Client: How does an antibody grip a surface made largely of loops, where acidic and basic side chains mingle with hydrophobic ones? That is the problem at this site on bacterial 8-oxo-dGTP diphosphatase.

The target sequence is: MNDLANTGKRLLLVAACALVDTDGRVLLAQRPEGKQFAGLWEFPGGKVEPGETPEQCIIRELHEEIGIETDIPCLAPLTFASHSYDDFHLLMPLFVCRRFRGIAQPREGQALKWVRPREMRDYPMPPADAPLIPFLIDLL

The starting Fv is: VH: EVKLQESGPSLVKPSQTLSLTCSVTGDIDWDFVLSWIRQFPGNRLEYMGFVTIGGKTNYNPSLKSRISITRDTSKNQYYLDLNSVTTEDTAVYYCANGPKGYWGQGTTVTVSS VL: DIELTQSPATLSVTPGNSVSISCRASQSLLKNGQNNQLFWYQQKSHESPRLLIKYATTLVSGIPSRFSGSGSGTDFTLSINSVETEDLAVYFCQQTLQLPFTFGGGTKLEIK

Modelled complex:
């Protein structure tokens, strides 16, 4: 537990991944109804669990959420999001992955779409994810 | 794991406000959503609404003028207020996180003079 | 609101036989052409609902493999292969495509 005594907020670590296909498109996942930010588009990922590195989290989450297989050396760190919510502060490293196996399938109620980097701004995203778009546009 | 438990009065008079508390224990993340669902005599289930950990709410339109769902994150508690109740609001009330399959045990509320 | 119509309302079965419970939606629950926003629950007497199947076909961890879900669009089925006496319950479907997340009226499974 890493509480900040002055603020009362805990730090939450969520890892996210920009999957990039051979055409240079990035996979976005639309959050299902009944969740925070329902209908908004995000990078696949999830909460880093105890005993896990962010890379291990990405491997697990890509498999669980969309059935994609990859390896730790294929995950390149790009940037991170740092965002305060009422109850916690989110730190979200974003990895880029160009080498993976399988076809993305929505296993957890999300909608999936492969989007050109310059078109990602047309997709409404959560406050933590949206600022990451320029980094991907610059890279890709 | 996450556990949910409802509490509040079992009897409320017509025209009063029904107020219930859901106490949540366990480690929740930023994606946690707390729903209120009620079950009428005869088994019919009605989704009432939800609140996110960030405080966003969405209510069943049939209840929109009467319902309020709020939270106190320091106590890890979530609240249901239903105004101007009638005998038709008699039901078992559950708090739940449906996608994960977590439901409280339910609390029976009778609206009667 | 999306209506869910379950049939039959009551179903009696001898242990060891198989049953199917139908849930029909007033509009397609297939989101973005990719997945069906339908859940199945079991509720035993004096208990809260228990999640069995998510997204029409995915069996929840810890649920016996005799339970399965099928269907797409507007027509969905919960199947129980080789019913056991512990399966006595009311079964509900729920849609999560759009708020309010409505439920079916329930199907009571009775054991002969």
């Amino acid at each position: 537990m890493n509480d900040l005594a002055n603020t009362g907020k805990r730090l939450l670590l969520v890892a996210a991944c920009a999957l990039v296909d051979t055409d240079g498109r990035v996979l976005l996942a639309q959050r299902p109804e009944g969740k925070q930010f329902a209908g908004l588009w995000e990078f696949p990922g999830g909460k880093v669990e105890p005993g896990e590195t962010p890379e291990q989290c990405i491997i697990r989450e890509l498999h669980e959420e969309i059935g994609i297989e990859t390896d730790i050396p294929c995950l390149a760190p790009l940037t991170f999001a740092s965002h305060s919510y009422d109850d916690f502060h989110l730190l979200m490293p974003l990895f880029v992955c160009r080498r993976f196996r399988g076809i993305a399938q929505p296993r957890e109620g999300q909608a999936l779409k492969w989007v050109r980097p310059r078109e990602m701004r047309d997709y409404p995203m959560p406050p933590a994810d949206a600022p990451l778009i320029p980094f991907l546009i610059d890279l890709l | 794991e996450v556990k949910l438990q409802e509490s509040g009065p079992s009897l409320v008079k017509p025209s009063q406000t029904l107020s219930l508390t859901c106490s949540v224990t366990g480690d929740i993340d930023w994606d946690f959503v707390l729903s209120w669902i009620r079950q009428f005599p005869g088994n019919r289930l009605e989704y009432m609404g939800f609140v996110t950990i960030g405080g966003k709410t969405n209510y069943n339109p049939s209840l929109k003028s009467r319902i309020s769902i709020t939270r106190d994150t320091s106590k890890n508690q979530y609240y249901l207020d239903l105004n101007s109740v009638t005998t038709e609001d008699t039901a078992v009330y559950y708090c739940a996180n449906g996608p994960k399959g977590y439901w409280g045990q339910g609390t029976t509320v009778t609206v009667s003079s | 609101d999306i209506e869910l119509t379950q049939s039959p309302a009551t179903l009696s079965v001898t242990p060891g036989n198989s049953v199917s419970i139908s849930c029909r939606a007033s509009q397609s629950l297939l989101k973005n052409g990719q997945n069906n926003q339908l859940f199945w629950y079991q509720q035993k007497s004096h208990e809260s609902p228990r999640l069995l199947i998510k997204y029409a076909t995915t069996l929840v961890s810890g649920i016996p493999s005799r339970f399965s879900g099928s269907g797409s669009g507007t027509d969905f089925t919960l199947s129980i292969n080789s019913v056991e006496t512990e399966d006595l319950a009311v079964y509900f479907c729920q849609q999560t495509l759009q708020l309010p997340f409505t439920f079916g009226g329930g199907t009571k499974l009775e054991i002969k």

Consultant: A binder has to repay the cost of stripping water from polar groups while also fitting the surface's shape. Every structure and outcome here is a computed prediction, with no laboratory measurement behind it. Numbering is sequential along each chain, and VH or VL marks the binder's residues.

Client: What happens with VH Asp27 to Ser, VL Leu99 to Val and VL Phe101 to Ala?

Consultant: VH Asp27 forms a salt bridge with target Lys47, VL Leu99 grazes target Glu33, and VL Phe101 rests against target Glu33 and Gly34. The variant is expected to reduce affinity greatly. No reliable pose emerges, so the lost charge and smaller side chains are only suspects. The starting design remains the parent, the one that mutations build on.

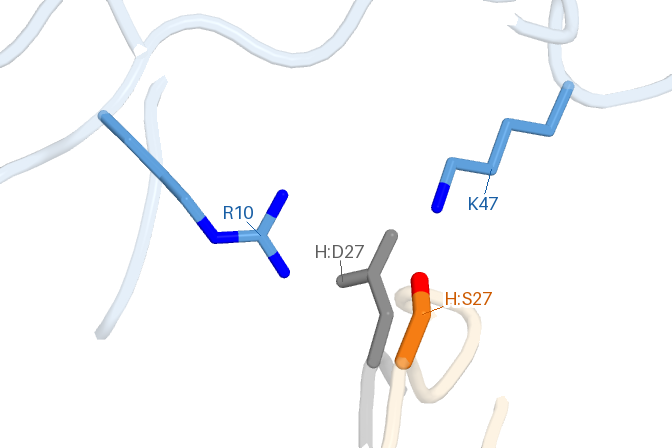
VH Asp27 to Ser, overlaid on the parent's pose near target Arg10 and Lys47, with the old side chain gray, the new one orange and target residues blue. Only one of the repeated predictions is pictured each time, with dashes for its possible hydrogen bonds; the description keeps to bonds found in a majority of the models.

Client: And VL Phe101 to Tyr alone, beside target Glu33 and Gly34?

Consultant: The predicted effect is negative, so the parent stays. The added hydroxyl may be hard to accommodate, but the pose is too uncertain to show why.

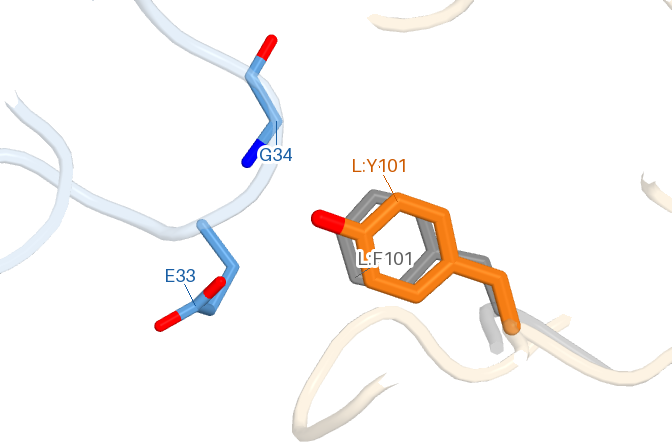
VL Phe101 to Tyr beside target Glu33 and Gly34.

Client: What about VH Trp30 to His with VH Phe50 to Asn?

Consultant: The tryptophan lies against target Leu12, Arg31, Phe37 and Phe88, and the phenylalanine against target Gly34. Predicted affinity is about unchanged, and neither mutation is kept. Histidine meets target Val14, Tyr85 and Phe88, asparagine only skims Gly34, and VL Asn32 gains a hydrogen bond to target Gln30. The new contacts may offset the lost ones.

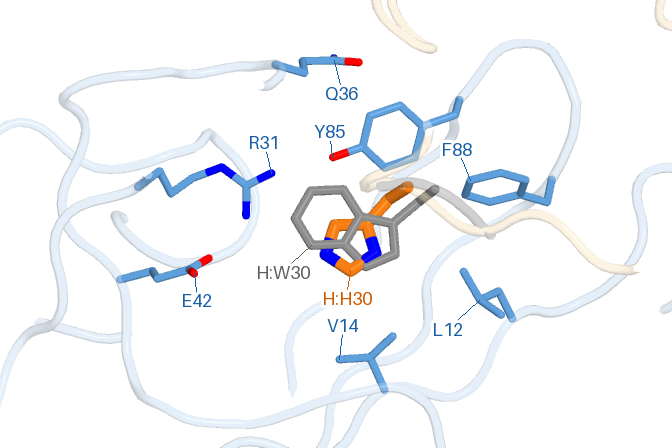
VH Trp30 to His among target Leu12, Val14, Arg31, Tyr85 and Phe88.

Client: How does VH Ile28 to Leu fare?

Consultant: The isoleucine makes a backbone hydrogen bond with target Arg10. The predicted effect is neutral, leaving the parent in place. Leucine makes the same bond, probably because it depends little on side-chain branching.

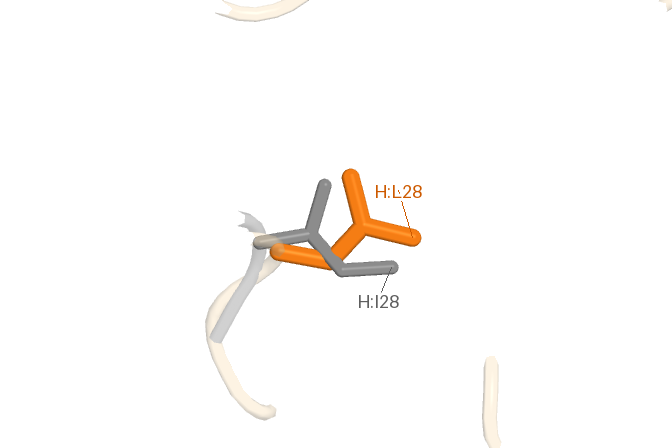
VH Ile28 to Leu, with no target residue close enough to draw.

Client: And VH Gly54 to Asp?

Consultant: Glycine has a backbone hydrogen bond with target Gln36. Affinity is expected to stay much the same, so glycine remains. Aspartate hardly reaches Gln36, while VL Asn32 picks up a hydrogen bond to target Gln30, possibly an even trade.

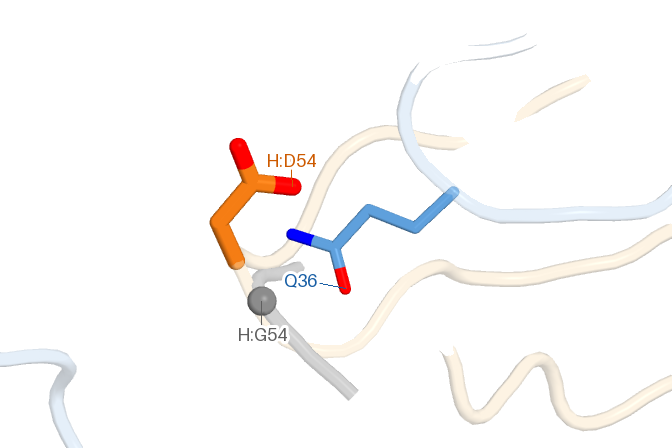
VH Gly54 to Asp near target Gln36.

Client: What of its neighbor, VH Ile53 to Ser?

Consultant: Isoleucine leans on target Phe88. No real change in affinity is predicted, and the mutation is set aside. Serine hydrogen bonds to target Gln36, and VL Asn32 to target Gln30, so polar contacts seem to compensate for the hydrophobic one.

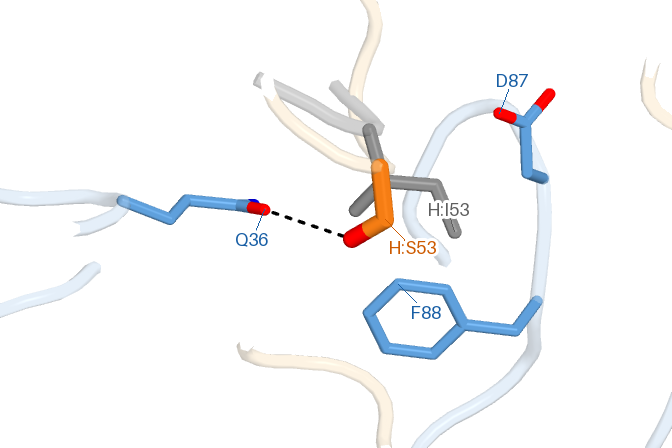
VH Ile53 to Ser with target Gln36, Asp87 and Phe88.

Client: What does VL Lys31 to Phe do?

Consultant: Lysine only brushes target Gln30, Arg31, Pro32, Glu33 and Gly109. This mutation is expected to enhance affinity greatly, and the variant becomes the parent. The ring settles against target Gln30, Arg31, Pro32, Gln110 and Ala111. Nearby, VL Asn32 hydrogen bonds to target Gln30, VL Gln34 meets target Ala111, and VL Asn35 bonds to the backbone of target Pro106, though VH Trp30 loses target Arg31. A flat ring plausibly covers the proline and its neighbors better than a flexible lysine, and it removes a positive charge near an arginine.

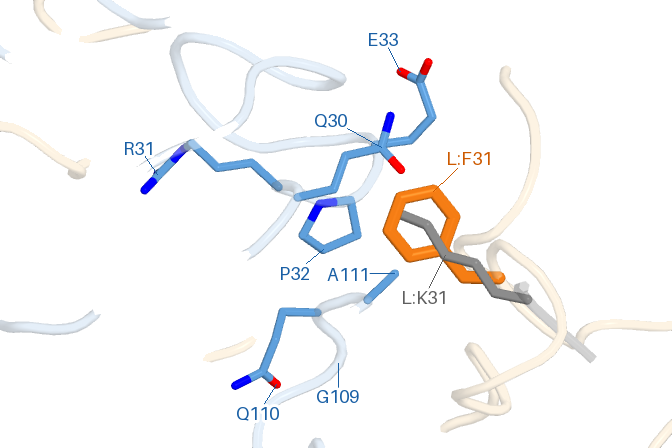
VL Lys31 to Phe among target Gln30, Arg31, Pro32, Gln110 and Ala111.

Client: How about VH Asp31 to Tyr, VL Lys54 to Arg and VL Leu97 to Lys?

Consultant: The aspartate forms a salt bridge with target Arg31, while VL Lys54 and VL Leu97 lightly touch target Glu108 and Glu33, respectively. The set is expected to reduce affinity and is dropped. Tyrosine lies against Arg31 and hydrogen bonds to target Glu42, and both VL replacements remain peripheral. VH Trp30 gains target Tyr85 and Leu90, but VH Gly54 loses its bond to target Gln36. The missing salt bridge may outweigh the gains, although this variant doesn't isolate it.

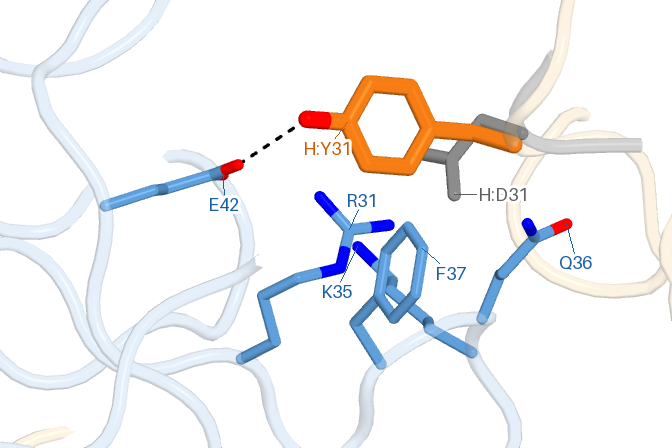
VH Asp31 to Tyr near target Arg31, Lys35 and Glu42.

Client: And VH Asp29 to Ser, VH Asp31 to Glu and VL Phe31 to Val?

Consultant: VH Asp29 grazes target Lys47, VH Asp31 pairs with target Arg31, and VL Phe31 covers the patch around target Pro32. The predicted effect is strongly negative, and the parent stands. There is no dependable pose to inspect. Valine may be too small for the patch, or glutamate too long for the salt bridge.

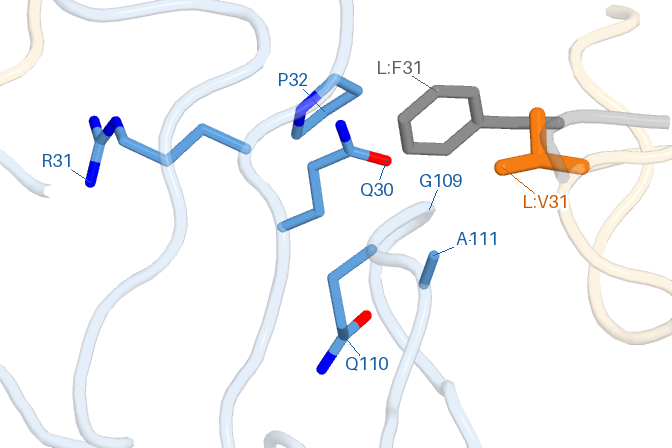
VL Phe31 to Val with target Gln30, Arg31, Pro32 and Gln110.

Client: What follows from VH Asp31 to Pro, VH Val33 to Leu and VL Tyr55 to Met?

Consultant: Besides the aspartate's bridge to target Arg31, the valine contacts target Lys35. The tyrosine lies along target Glu108 and Gly109, hydrogen bonding to the Glu108 backbone. Together these mutations are expected to reduce affinity sharply, so none is kept. The pose is unresolved, but proline cannot form a salt bridge and methionine lacks a hydroxyl, and either could matter.

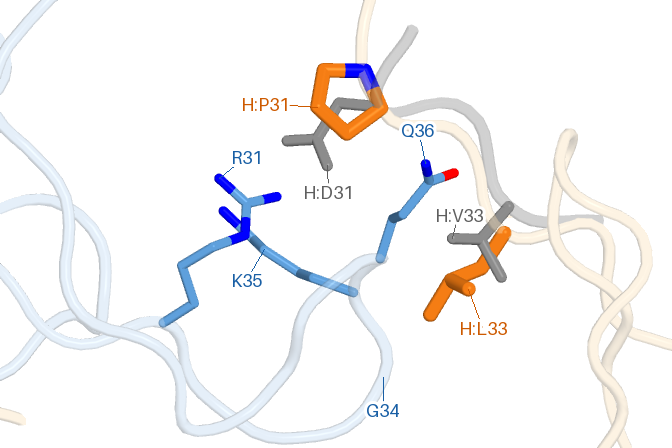
VH Asp31 to Pro and VH Val33 to Leu, overlaid on the parent's pose near target Arg31, Gly34, Lys35 and Gln36.

Client: What about VH Trp30 to Ile, VL Asn35 to Val and VL Leu97 to Asn?

Consultant: The tryptophan touches target Leu12, Phe37 and Phe88. VL Asn35 bonds to the backbones of target Pro106 and Gln110 and rests on Pro106 and Gly109, while the leucine skims target Glu33. The predicted effect is positive, and all three mutations enter the parent. Isoleucine retains Leu12 and Phe88, valine retains Pro106 and Gly109 without the hydrogen bonds, and VL Asn97 stays marginal. With nothing gained, the contacts don't explain the improvement.

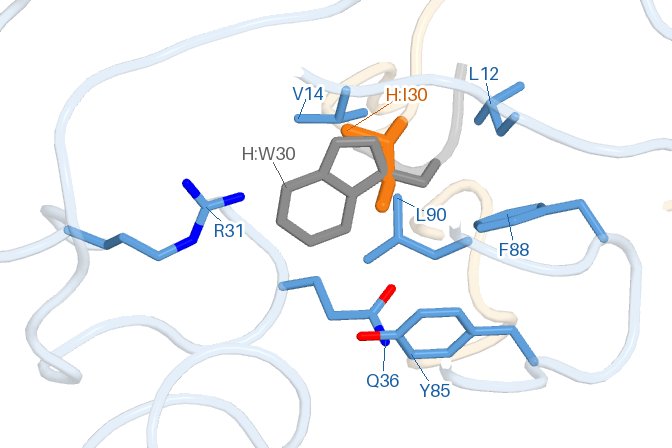
VH Trp30 to Ile among target Leu12, Tyr85 and Phe88.

Client: And VH Asp27 to Ala, VL Asn32 to Asp and VL Tyr55 to Arg?

Consultant: VH Asp27 pairs with target Lys47, VL Asn32 bonds to target Gln30 and touches target Ala111, and VL Tyr55 holds target Glu108 and Gly109. A large reduction in affinity is predicted, so the parent is retained. The binder shifts, losing the salt bridge and the hydrogen bonds to Gln30 and Glu108, though both VL replacements keep their packing. VH Ile30 gains target Phe37 and Tyr85, while VL Gln34 stops resting on target Leu112. The lost polar pairings may share the blame.

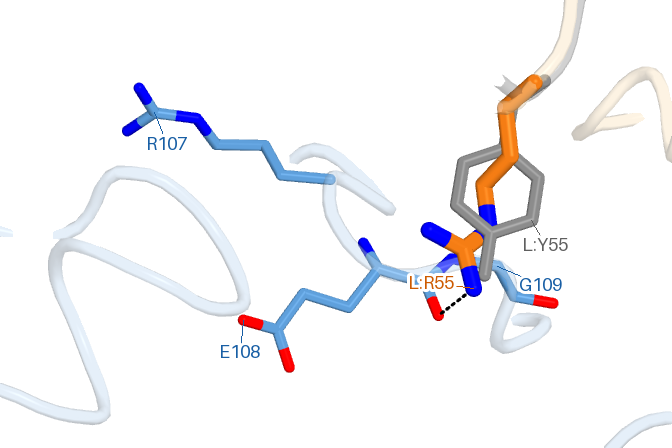
VL Tyr55 to Arg beside target Arg107, Glu108 and Gly109.

Client: How do VH Ile28 to Leu and VL Phe31 to Leu fare together?

Consultant: In this parent, the isoleucine has a backbone hydrogen bond with target Lys47, and the ring covers the patch around target Pro32. The predicted effect is strongly negative, and both are discarded. VH Leu28 bonds to target Arg10 instead. VL Leu31 keeps target Pro32, Gln110 and Ala111 but loses Gln30 and Arg31, and VL Gln34 loses its packing against target Leu112. Since the VH mutation alone is neutral in an earlier parent, losing the ring is the likelier cause.

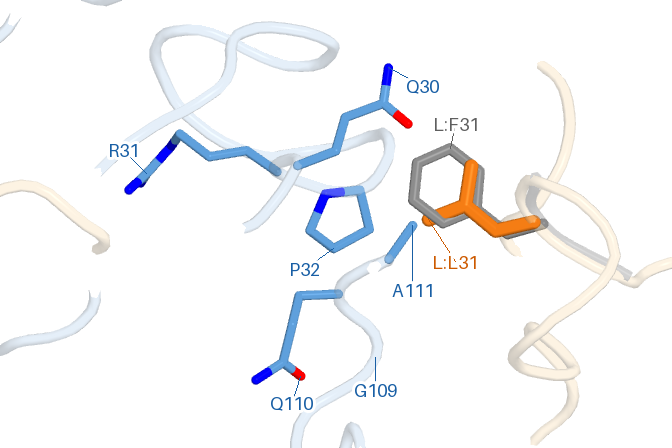
VL Phe31 to Leu among target Gln30, Arg31, Pro32, Gln110 and Ala111.

Client: What about VH Phe50 to Leu, VL Val35 to Thr and VL Tyr55 to Gly?

Consultant: The phenylalanine meets target Gly34, the valine target Pro106 and Gly109, and the tyrosine target Glu108 and Gly109. This variant is expected to reduce affinity greatly and is not adopted. The pose moves, with threonine hydrogen bonding to target His63 and neither leucine nor glycine holding a stable contact. VH Ile28 loses its bond to target Lys47, and VL Gln34 and VL Leu99 lose packing on target Leu112 and Glu33, respectively. Removing both rings may leave the original pose poorly supported.

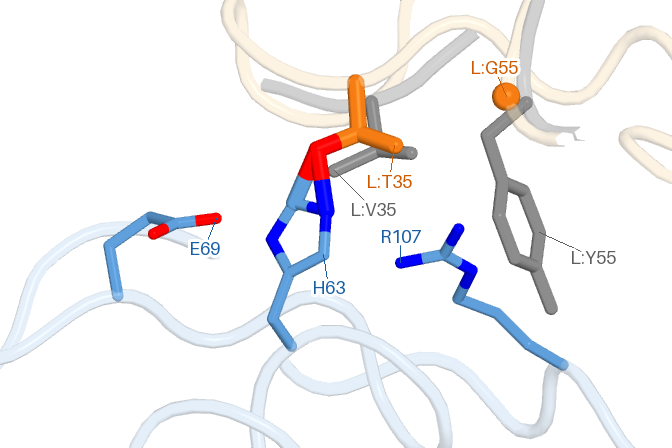
VL Val35 to Thr and VL Tyr55 to Gly near target His63, Glu69 and Arg107, with the parent overlaid on the new pose.

Client: And VH Gly54 to Leu with VL Phe101 to Met?

Consultant: Glycine now scarcely touches target Gln36, and phenylalanine rests on target Glu33 and Gly34. The pair is expected to enhance affinity and is carried forward. Leucine reaches target Gln36, Phe37, Tyr85 and Phe88, while methionine only brushes Gly34 and VH Ile30 gives up Phe88. Covering that aromatic cluster is a plausible reason, consistent with aspartate bringing no gain at VH position 54, but neither mutation is isolated.

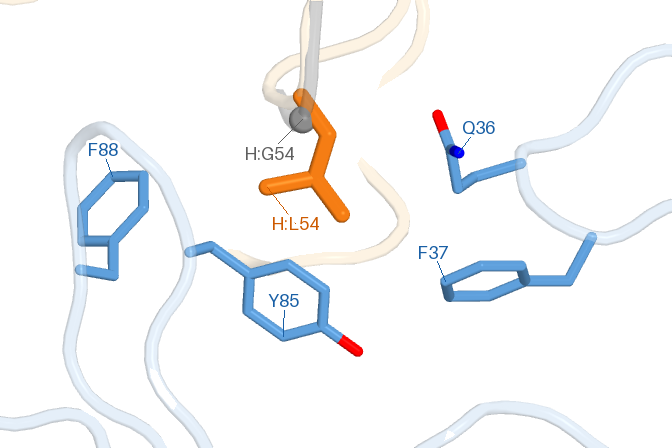
VH Gly54 to Leu with target Gln36, Phe37, Tyr85 and Phe88.

Client: Which design comes out best overall?

Consultant: This latest parent, which has a confidently modelled interface and is expected to enhance affinity greatly over the start. It carries VH Trp30 to Ile, VH Gly54 to Leu, VL Lys31 to Phe, VL Asn35 to Val, VL Leu97 to Asn and VL Phe101 to Met.

Its sequence is: VH: EVKLQESGPSLVKPSQTLSLTCSVTGDIDIDFVLSWIRQFPGNRLEYMGFVTILGKTNYNPSLKSRISITRDTSKNQYYLDLNSVTTEDTAVYYCANGPKGYWGQGTTVTVSS VL: DIELTQSPATLSVTPGNSVSISCRASQSLLFNGQVNQLFWYQQKSHESPRLLIKYATTLVSGIPSRFSGSGSGTDFTLSINSVETEDLAVYFCQQTNQLPMTFGGGTKLEIK

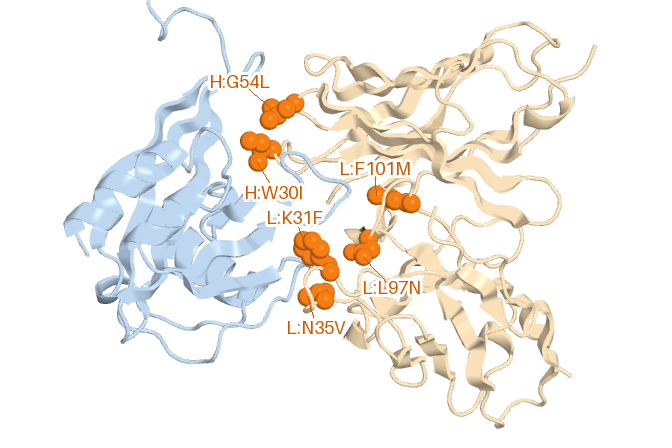
The final complex, with the target pale blue, the binder pale orange and side chains that differ from the start as orange spheres.

Client: So what does this target want from a binder?

Consultant: The predictions most clearly favor an aromatic ring at VL position 31, over target Pro32 and its neighbors. On evidence from combined mutations, they also favor aliphatic side chains at VH positions 30 and 54, facing the target's hydrophobic cluster, and at VL position 35, against target Pro106 and Gly109.

With the same caveat, they favor keeping VH Asp27 and VH Asp31 opposite target Lys47 and Arg31, and VL Tyr55 on the backbone of target Glu108. They argue against giving up those polar pairings, shrinking VL Phe31 or placing tyrosine at VL position 101.